A helical minibinder for Immunity protein 53

A tyrosine on a loop near the target's C-terminus stands out in a site otherwise made mostly of β-strands. The target is Immunity protein 53 of a polymorphic toxin system from Actinoplanes, and the binder is a 71-residue minibinder that meets it with two helices. All structures and binding effects here are computed predictions, and experiments might show something different.

Target sequence: MDFPLRELAPALTARARTWQVLGFAWTIGPVRANGDKPVVKAEFESAGLVGDLMIWVSGEAELSTIRLTDDRVVNKHYDLTTVDDLGVLLDELVLLLTDGTVPDAAMVSRYPSHPV

Starting binder, which is the first working design: SLDEKIARAEARRAAILQEYLDTEREVEEVRKRGSDPEARKRVDRLQYKLEMLESFYRIISRRIAELEREQ

Predicted starting complex, target first:
Amino acid sequence: MDFPLRELAPALTARARTWQVLGFAWTIGPVRANGDKPVVKAEFESAGLVGDLMIWVSGEAELSTIRLTDDRVVNKHYDLTTVDDLGVLLDELVLLLTDGTVPDAAMVSRYPSHPV
Amino acid sequence: SLDEKIARAEARRAAILQEYLDTEREVEEVRKRGSDPEARKRVDRLQYKLEMLESFYRIISRRIAELEREQ
């Protein structure tokens, strides 16, 4: 059962006003064949936070950010089943950008430094 | 200032590159120890980290170029 990678772009477009208000820009790369496990990567940036989102056809996804003021890195693994699950991921990213709320179960670290 | 922003971004990019190189070395070391299931899981996690660091490097490099154009 393949996660519909083509749904990433519409999910981002559906939130276009949110990205505009937050000053958040996305660059979506092409779907890469990656052997038998296709993947898409979308990079994002704002004045204070940059990162990427990777989604595989398995529904595995990785959200990774670095906060530019203090180098805080937040990484979270998701297992997406439906497009609504992608919406939850994007909502958590909005909160992280808006007020710095770290998603539940996310890993936090810092470069160039020791574990936070 | 703009000079300070560029210097901070360059330092961050350098730290990310160092972490990338350290992570590549760790992949090589884990592979030398064996190919049992736990070693394979460790290699997979490290390879994902390399993808993440590569993305950070590219994004920060774009930001540096943008800041330099503002000067």
């Amino acid at each position: 059962m393949d996660f519909p990678l083509r749904e990433l772009a519409p999910a981002l477009t559906a939130r276009a006003r949110t990205w505009q208000v937050l000053g958040f820009a996305w660059t979506i790369g092409p779907v890469r064949a990656n052997g038998d496990k296709p993947v898409v990567k979308a990079e994002f940036e704002s004045a204070g936070l940059v990162g990427d989102l990777m989604i595989w056809v398995s529904g595995e996804a990785e959200l990774s950010t670095i906060r530019l003021t203090d180098d805080r890195v937040v990484n979270k693994h998701y297992d997406l089943t439906t497009v609504d699950d992608l919406g939850v991921l994007l909502d958590e990213l909005v909160l992280l950008l808006t007020d710095g709320t770290v998603p539940d179960a996310a890993m936090v670290s810092r470069y160039p430094s020791h574990p936070v | 200032s703009l000079d300070e922003k560029i210097a901070r971004a360059e330092a961050r990019r350098a730290a990310i590159l160092q972490e990338y190189l350290d992570t590549e070395r760790e992949v090589e070391e884990v592979r030398k120890r064996g190919s049992d299931p736990e070693a394979r899981k460790r290699v997979d996690r490290l390879q994902y980290k390399l993808e993440m660091l590569e993305s950070f490097y590219r994004i920060i490099s774009r930001r540096i170029a943008e800041l330099e154009r503002e000067q």

Mutant 1. What do K49→F and F56→L do in the binder's helix 2? Result: Predicted binding is sharply reduced. Binder K49 only grazes the target's loop tyrosine, Y111, whereas F56 lies against target G51, S64, T65, I66 and V73. Leucine may cover this surface less well than a flat ring, but the mutant has no reliable pose to confirm it. The working design stays.

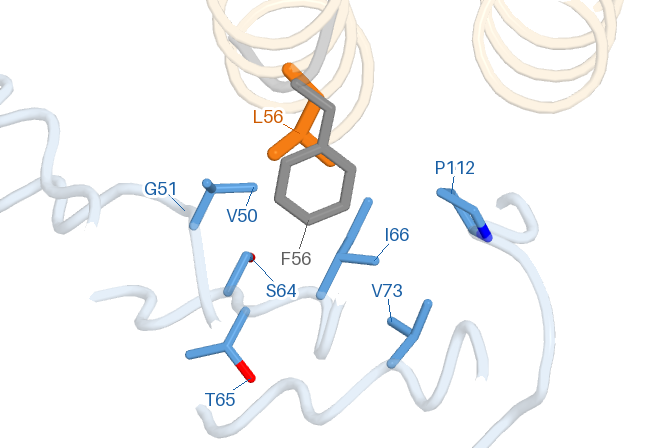
F56→L near target S64, T65, I66 and V73, with the old side chain gray, the new one orange and target residues blue. Each close-up shows one of several predicted models, with close polar atoms joined by dashes; the description keeps to bonds found in a majority of the models.

Mutant 2. How do the smaller side chains of E51→A and F56→T fare? Result: They are predicted to weaken binding and are dropped. Binder E51 forms salt bridges with target R32 and K41, which alanine cannot make, and threonine offers less nonpolar surface than F56. Either loss could matter, though the mutant's placement is uncertain.

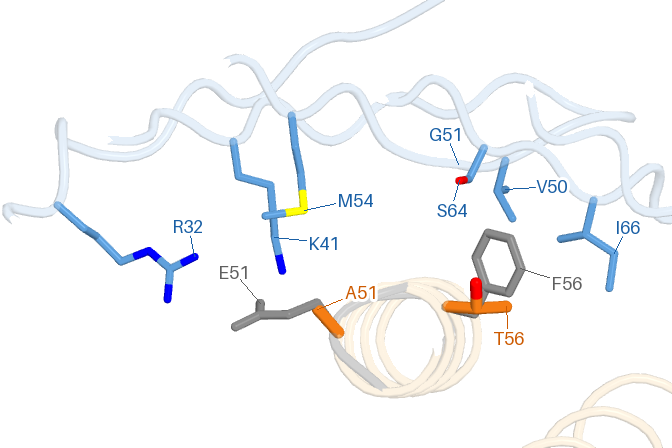
F56→T and E51→A, overlaid on the earlier pose, near target R32, K41, S64 and I66.

Mutant 3. What follows from R12→H in helix 1 and I59→V in helix 2? Result: Predicted binding is reduced, so neither is kept. Binder R12 rests on target I66 and L68, hydrogen-bonds to the L68 backbone and pairs with D71. Histidine probably lacks the reach and charge for this, while valine trims a side chain touching target E43, V50 and G51. The new contacts are unresolved.

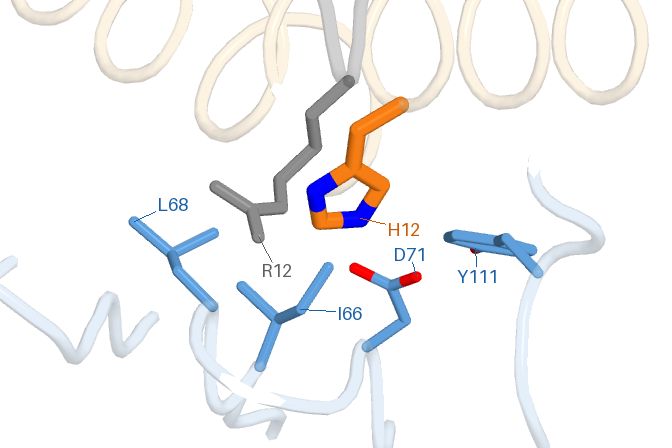
R12→H beside target I66, L68 and D71.

Mutant 4. What if R12→Q, E19→M and E51→N replace three charges with neutral groups? Result: The combination is predicted to weaken binding and is set aside. Amides cannot reproduce the salt bridges from binder R12 and E51 to target D71, R32 and K41, a plausible cost. Without a dependable pose, it is unclear whether methionine keeps binder E19's contact with target Y111.

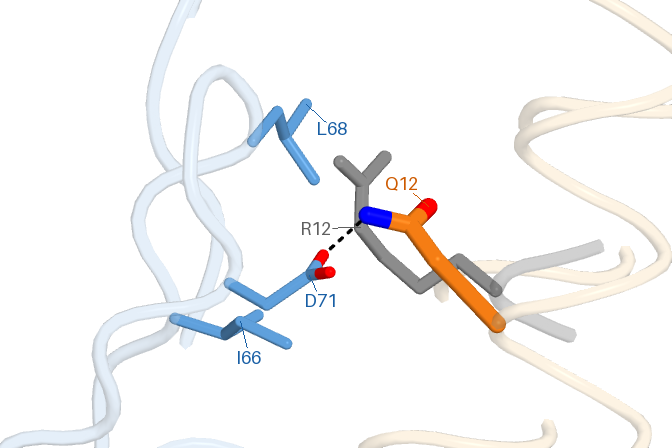
R12→Q with target I66, L68 and D71.

Mutant 5. How does the binder respond to A15→E and E66→D? Result: Predicted binding is greatly reduced, and both are discarded. Binder A15, in helix 1, sits against target P112, where a larger, charged group may fit poorly. In helix 2, aspartate retains the negative charge that binder E66 holds near target E45. No clear arrangement emerges to separate these effects.

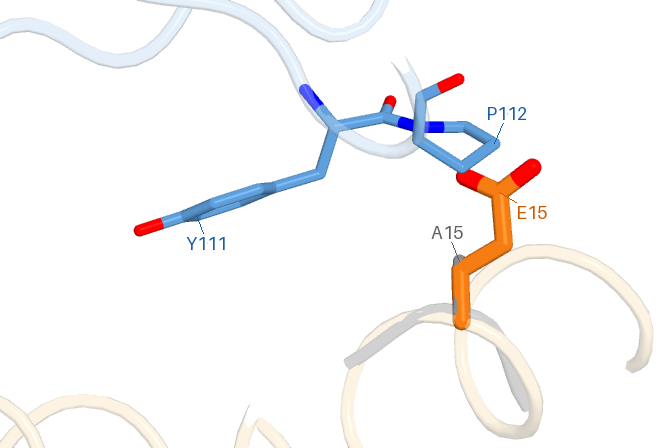
A15→E, superimposed on the earlier pose, beside target Y111 and P112.

Mutant 6. What comes of R12→I, E19→R and R58→H? Result: They are predicted to weaken binding severely and are not kept. Isoleucine cannot form a salt bridge with target D71, and position 19 reverses charge beside target Y111. Histidine probably gives up both binder R58's attraction to target E43 and its repulsion from K41. The bound geometry is uncertain, so these remain inferences.

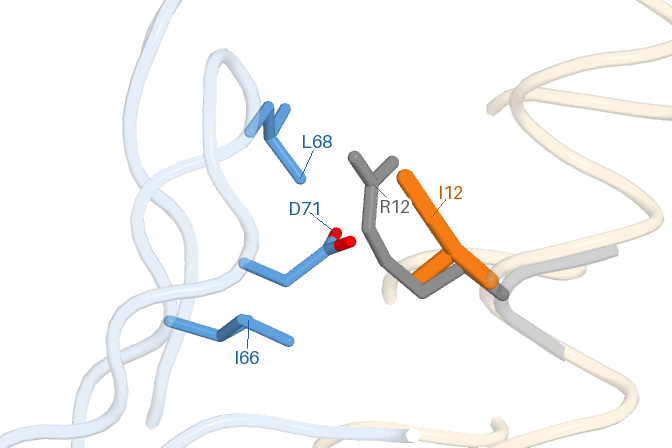
R12→I, placed on the earlier pose, near target I66, L68 and D71.

Mutant 7. What is the effect of E19→L with I59→V? Result: Predicted binding is much reduced, leaving the working design as it is. Leucine removes a polar group near target Y111, and valine may pack less fully against target V50 and G51. Both mutants carrying I59→V fare poorly, but neither isolates it or settles into a trustworthy pose.

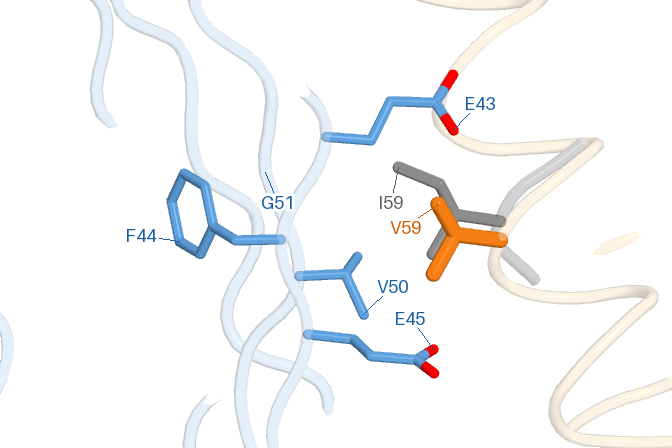
I59→V near target E43, E45, V50 and G51.

Mutant 8. Where do E19→I, Y48→F and R63→S lead? Result: Together they are predicted to weaken binding, and none is retained. In helix 2, binder Y48 touches target W56 and E62, while R63 hydrogen-bonds to the backbone of target S46 and A47. Phenylalanine keeps the ring, serine shortens the reach, and isoleucine removes the carboxylate near target Y111. With no firm pose, the cause stays open.

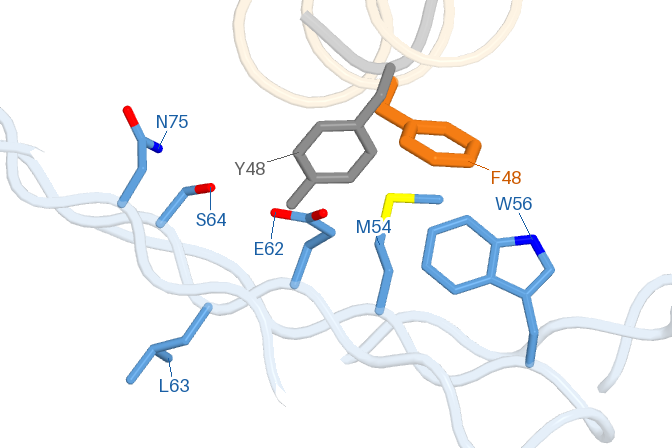
Y48→F beside target M54, W56 and E62.

Mutant 9. What happens with E51→K, F56→Y and I59→A, all in helix 2? Result: Predicted binding is reduced, and the working design stands. Lysine may be repelled by target R32 and K41. Tyrosine adds a hydroxyl to the ring lying on target I66, and alanine removes most of the side chain meeting target V50. The mutant cannot be positioned reliably.

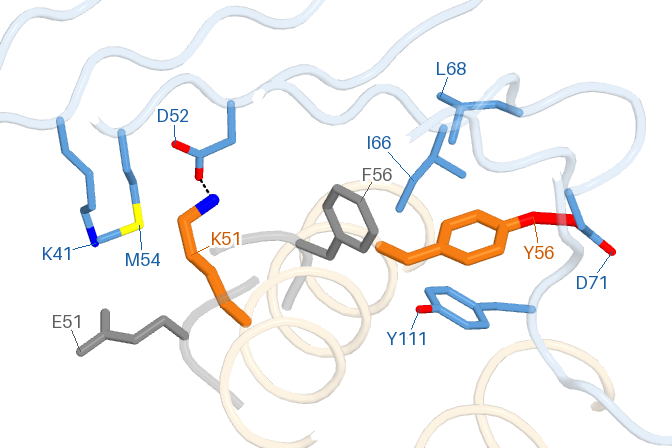
F56→Y and E51→K with target K41, D52, M54 and I66.

Mutant 10. How do A15→D and E51→L affect the design? Result: They are predicted to weaken binding greatly and are dropped. Aspartate brings charge to the small contact with target P112. Leucine might preserve binder E51's packing against target M54, but not its salt bridges. Both explanations are tentative because the pose is unsettled.

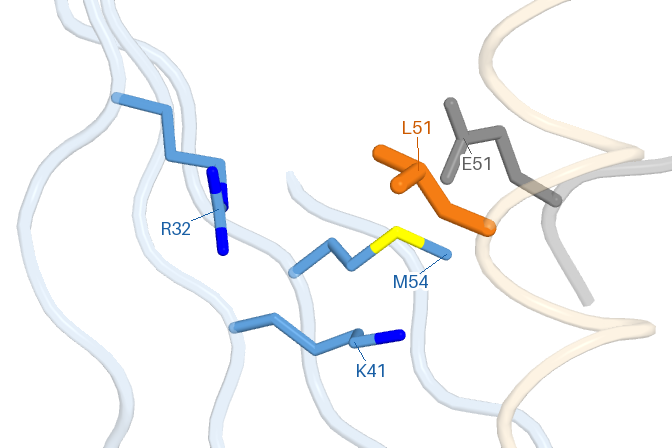
E51→L near target R32, K41 and M54.

Mutant 11. What about Y48→R, E51→L and R63→F? Result: Predicted binding is reduced, so nothing carries forward. Arginine could in principle pair with target E62, but leucine again removes the acid facing target R32 and K41, and a phenyl ring cannot replace arginine's hydrogen bonds. The modelled complex is too uncertain to apportion the loss.

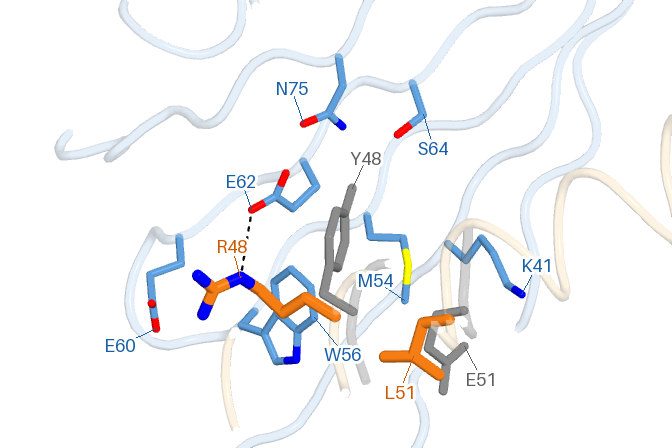
Y48→R and E51→L among target K41, M54, W56 and E62.

Mutant 12. What does pairing E51→K with F56→M do? Result: A large reduction in binding is predicted, and the pair is discarded. Charge reversal near target R32 and K41 probably hurts, and flexible methionine may match the strand surface around target I66 less well than a ring. The new contacts cannot be assigned with confidence.

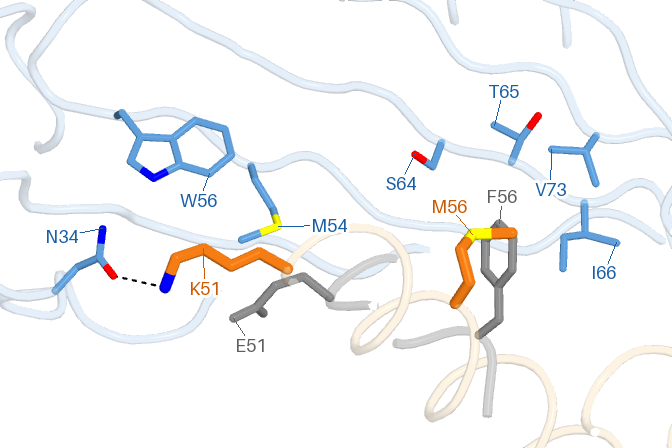
F56→M and E51→K near target M54, S64, I66 and V73.

Mutant 13. How do E19→L, S55→R and R62→E play out? Result: They are predicted to weaken binding markedly and are left behind. Binder S55, in helix 2, hydrogen-bonds to target K41 and D52, where arginine may be too bulky. Binder R62's salt bridge to target E43 becomes a potential repulsion, and position 19 turns nonpolar beside target Y111. No convincing pose is found.

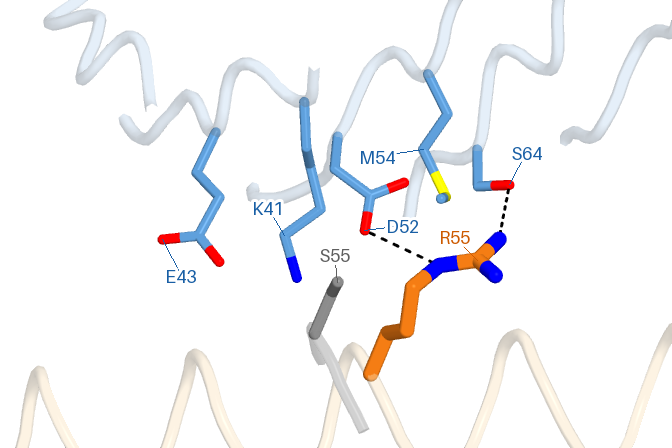
S55→R with target K41, E43 and D52.

Mutant 14. What comes of E19→D and S55→T? Result: Predicted binding is greatly improved, and this mutant becomes the working design. Binder D19 still touches target Y111 and now hydrogen-bonds to it. Binder T55 keeps the hydrogen bonds to target K41 and D52 and adds packing against E43, plausibly through its extra methyl group. Elsewhere, binder R12 gains packing against target D71, while binder F56 loses contact with target G51. Either mutation, or both, could drive the gain.

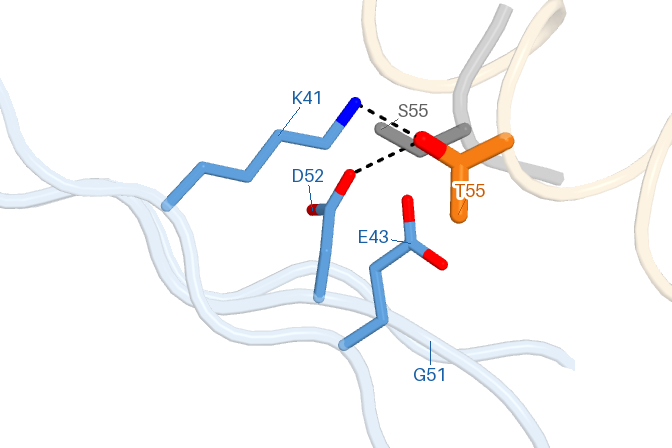
S55→T beside target K41, E43, G51 and D52.

Mutant 15. What if this working design takes R12→V, L53→I and R63→H? Result: Predicted binding is strongly reduced, and all three are rejected. Valine cannot supply binder R12's polar links to target L68 and D71, a likely cost. Binder L53 merely brushes target Y111, while R63 here has a salt bridge to target E45 that histidine is unlikely to keep. The mutant's orientation is doubtful.

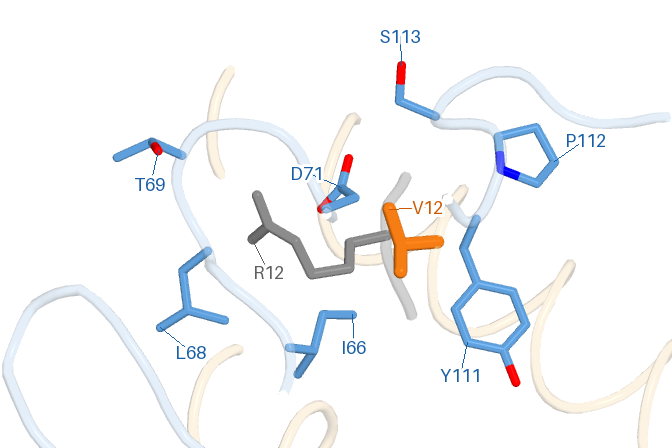
R12→V near target I66, L68, T69 and D71.

Mutant 16. How do K32→A, Y48→T and R63→Q fare? Result: They are predicted to strengthen binding substantially, and all join the working design. Binder position 32, in helix 1, has no consistent target contact before or after. Binder T48 still meets target E62 but no longer W56. Binder Q63 hydrogen-bonds to target E45, giving up arginine's salt bridge there and its contacts with target S46, A47 and L68. These contacts do not explain the gain.

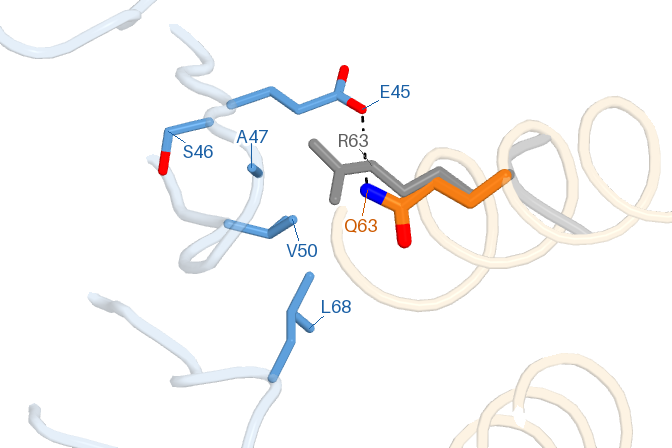
R63→Q with target E45, S46, A47 and L68.

Mutant 17. What do R12→K, A15→S and Q63→I do? Result: Predicted binding is sharply reduced, so the working design stays. Binder K12 keeps the salt bridge to target D71 but loses arginine's packing and backbone hydrogen bond, suggesting that charge alone may not suffice. Binder S15 trades packing against target Y111 for a backbone hydrogen bond, and binder I63 loses the bond to target E45, only skimming L68. Binder L53 gains contact with target Y111, while F56 parts from target V50.

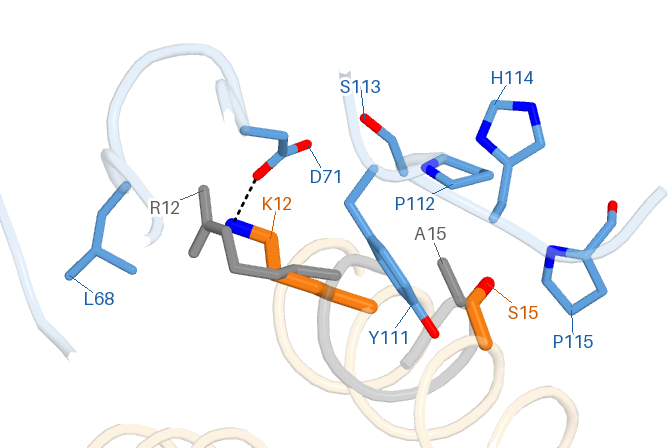
R12→K and A15→S near target L68, D71, Y111 and P112.

The best design overall is mutant 16, which carries E19→D, K32→A, Y48→T, S55→T and R63→Q. Its predicted binding is greatly improved over the start, and its interface is modelled with confidence.

Final sequence: SLDEKIARAEARRAAILQDYLDTEREVEEVRARGSDPEARKRVDRLQTKLEMLETFYRIISRQIAELEREQ

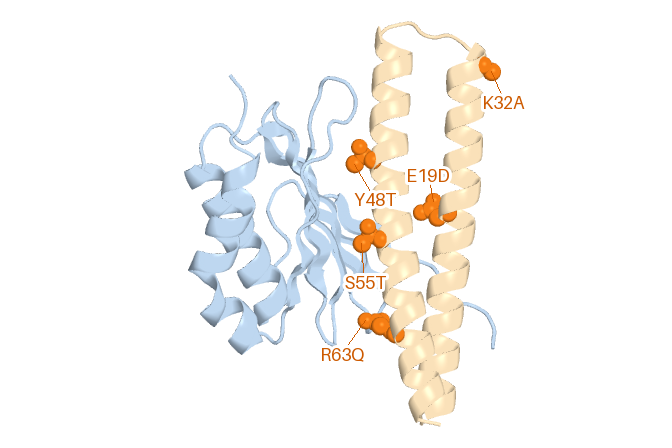
The whole final complex, with the target pale blue, the binder pale orange and side chains that differ from the start as orange spheres.

What does this target want from a binder? The predictions favor a nonpolar center on the strands, with binder F56 over target V50, S64, T65 and I66, flanked by binder M52 and I59. Around it they favor matched polar groups: an acid at binder position 51 for target R32 and K41, and a small hydroxyl side chain at 55 for target K41 and D52. Binder R58, R62 and Q63 meet the target acids E43 and E45. On helix 1, the favored set is arginine at 12 for target L68 and D71, with alanine at 15 and aspartate at 19 against target Y111.

The predictions disfavor every tested combination that replaces binder R12, A15, E51, F56 or I59, or makes position 19 nonpolar, while large side chains at 48 and 63 appear dispensable. Because the mutations always come in groups, each single-position preference remains an inference.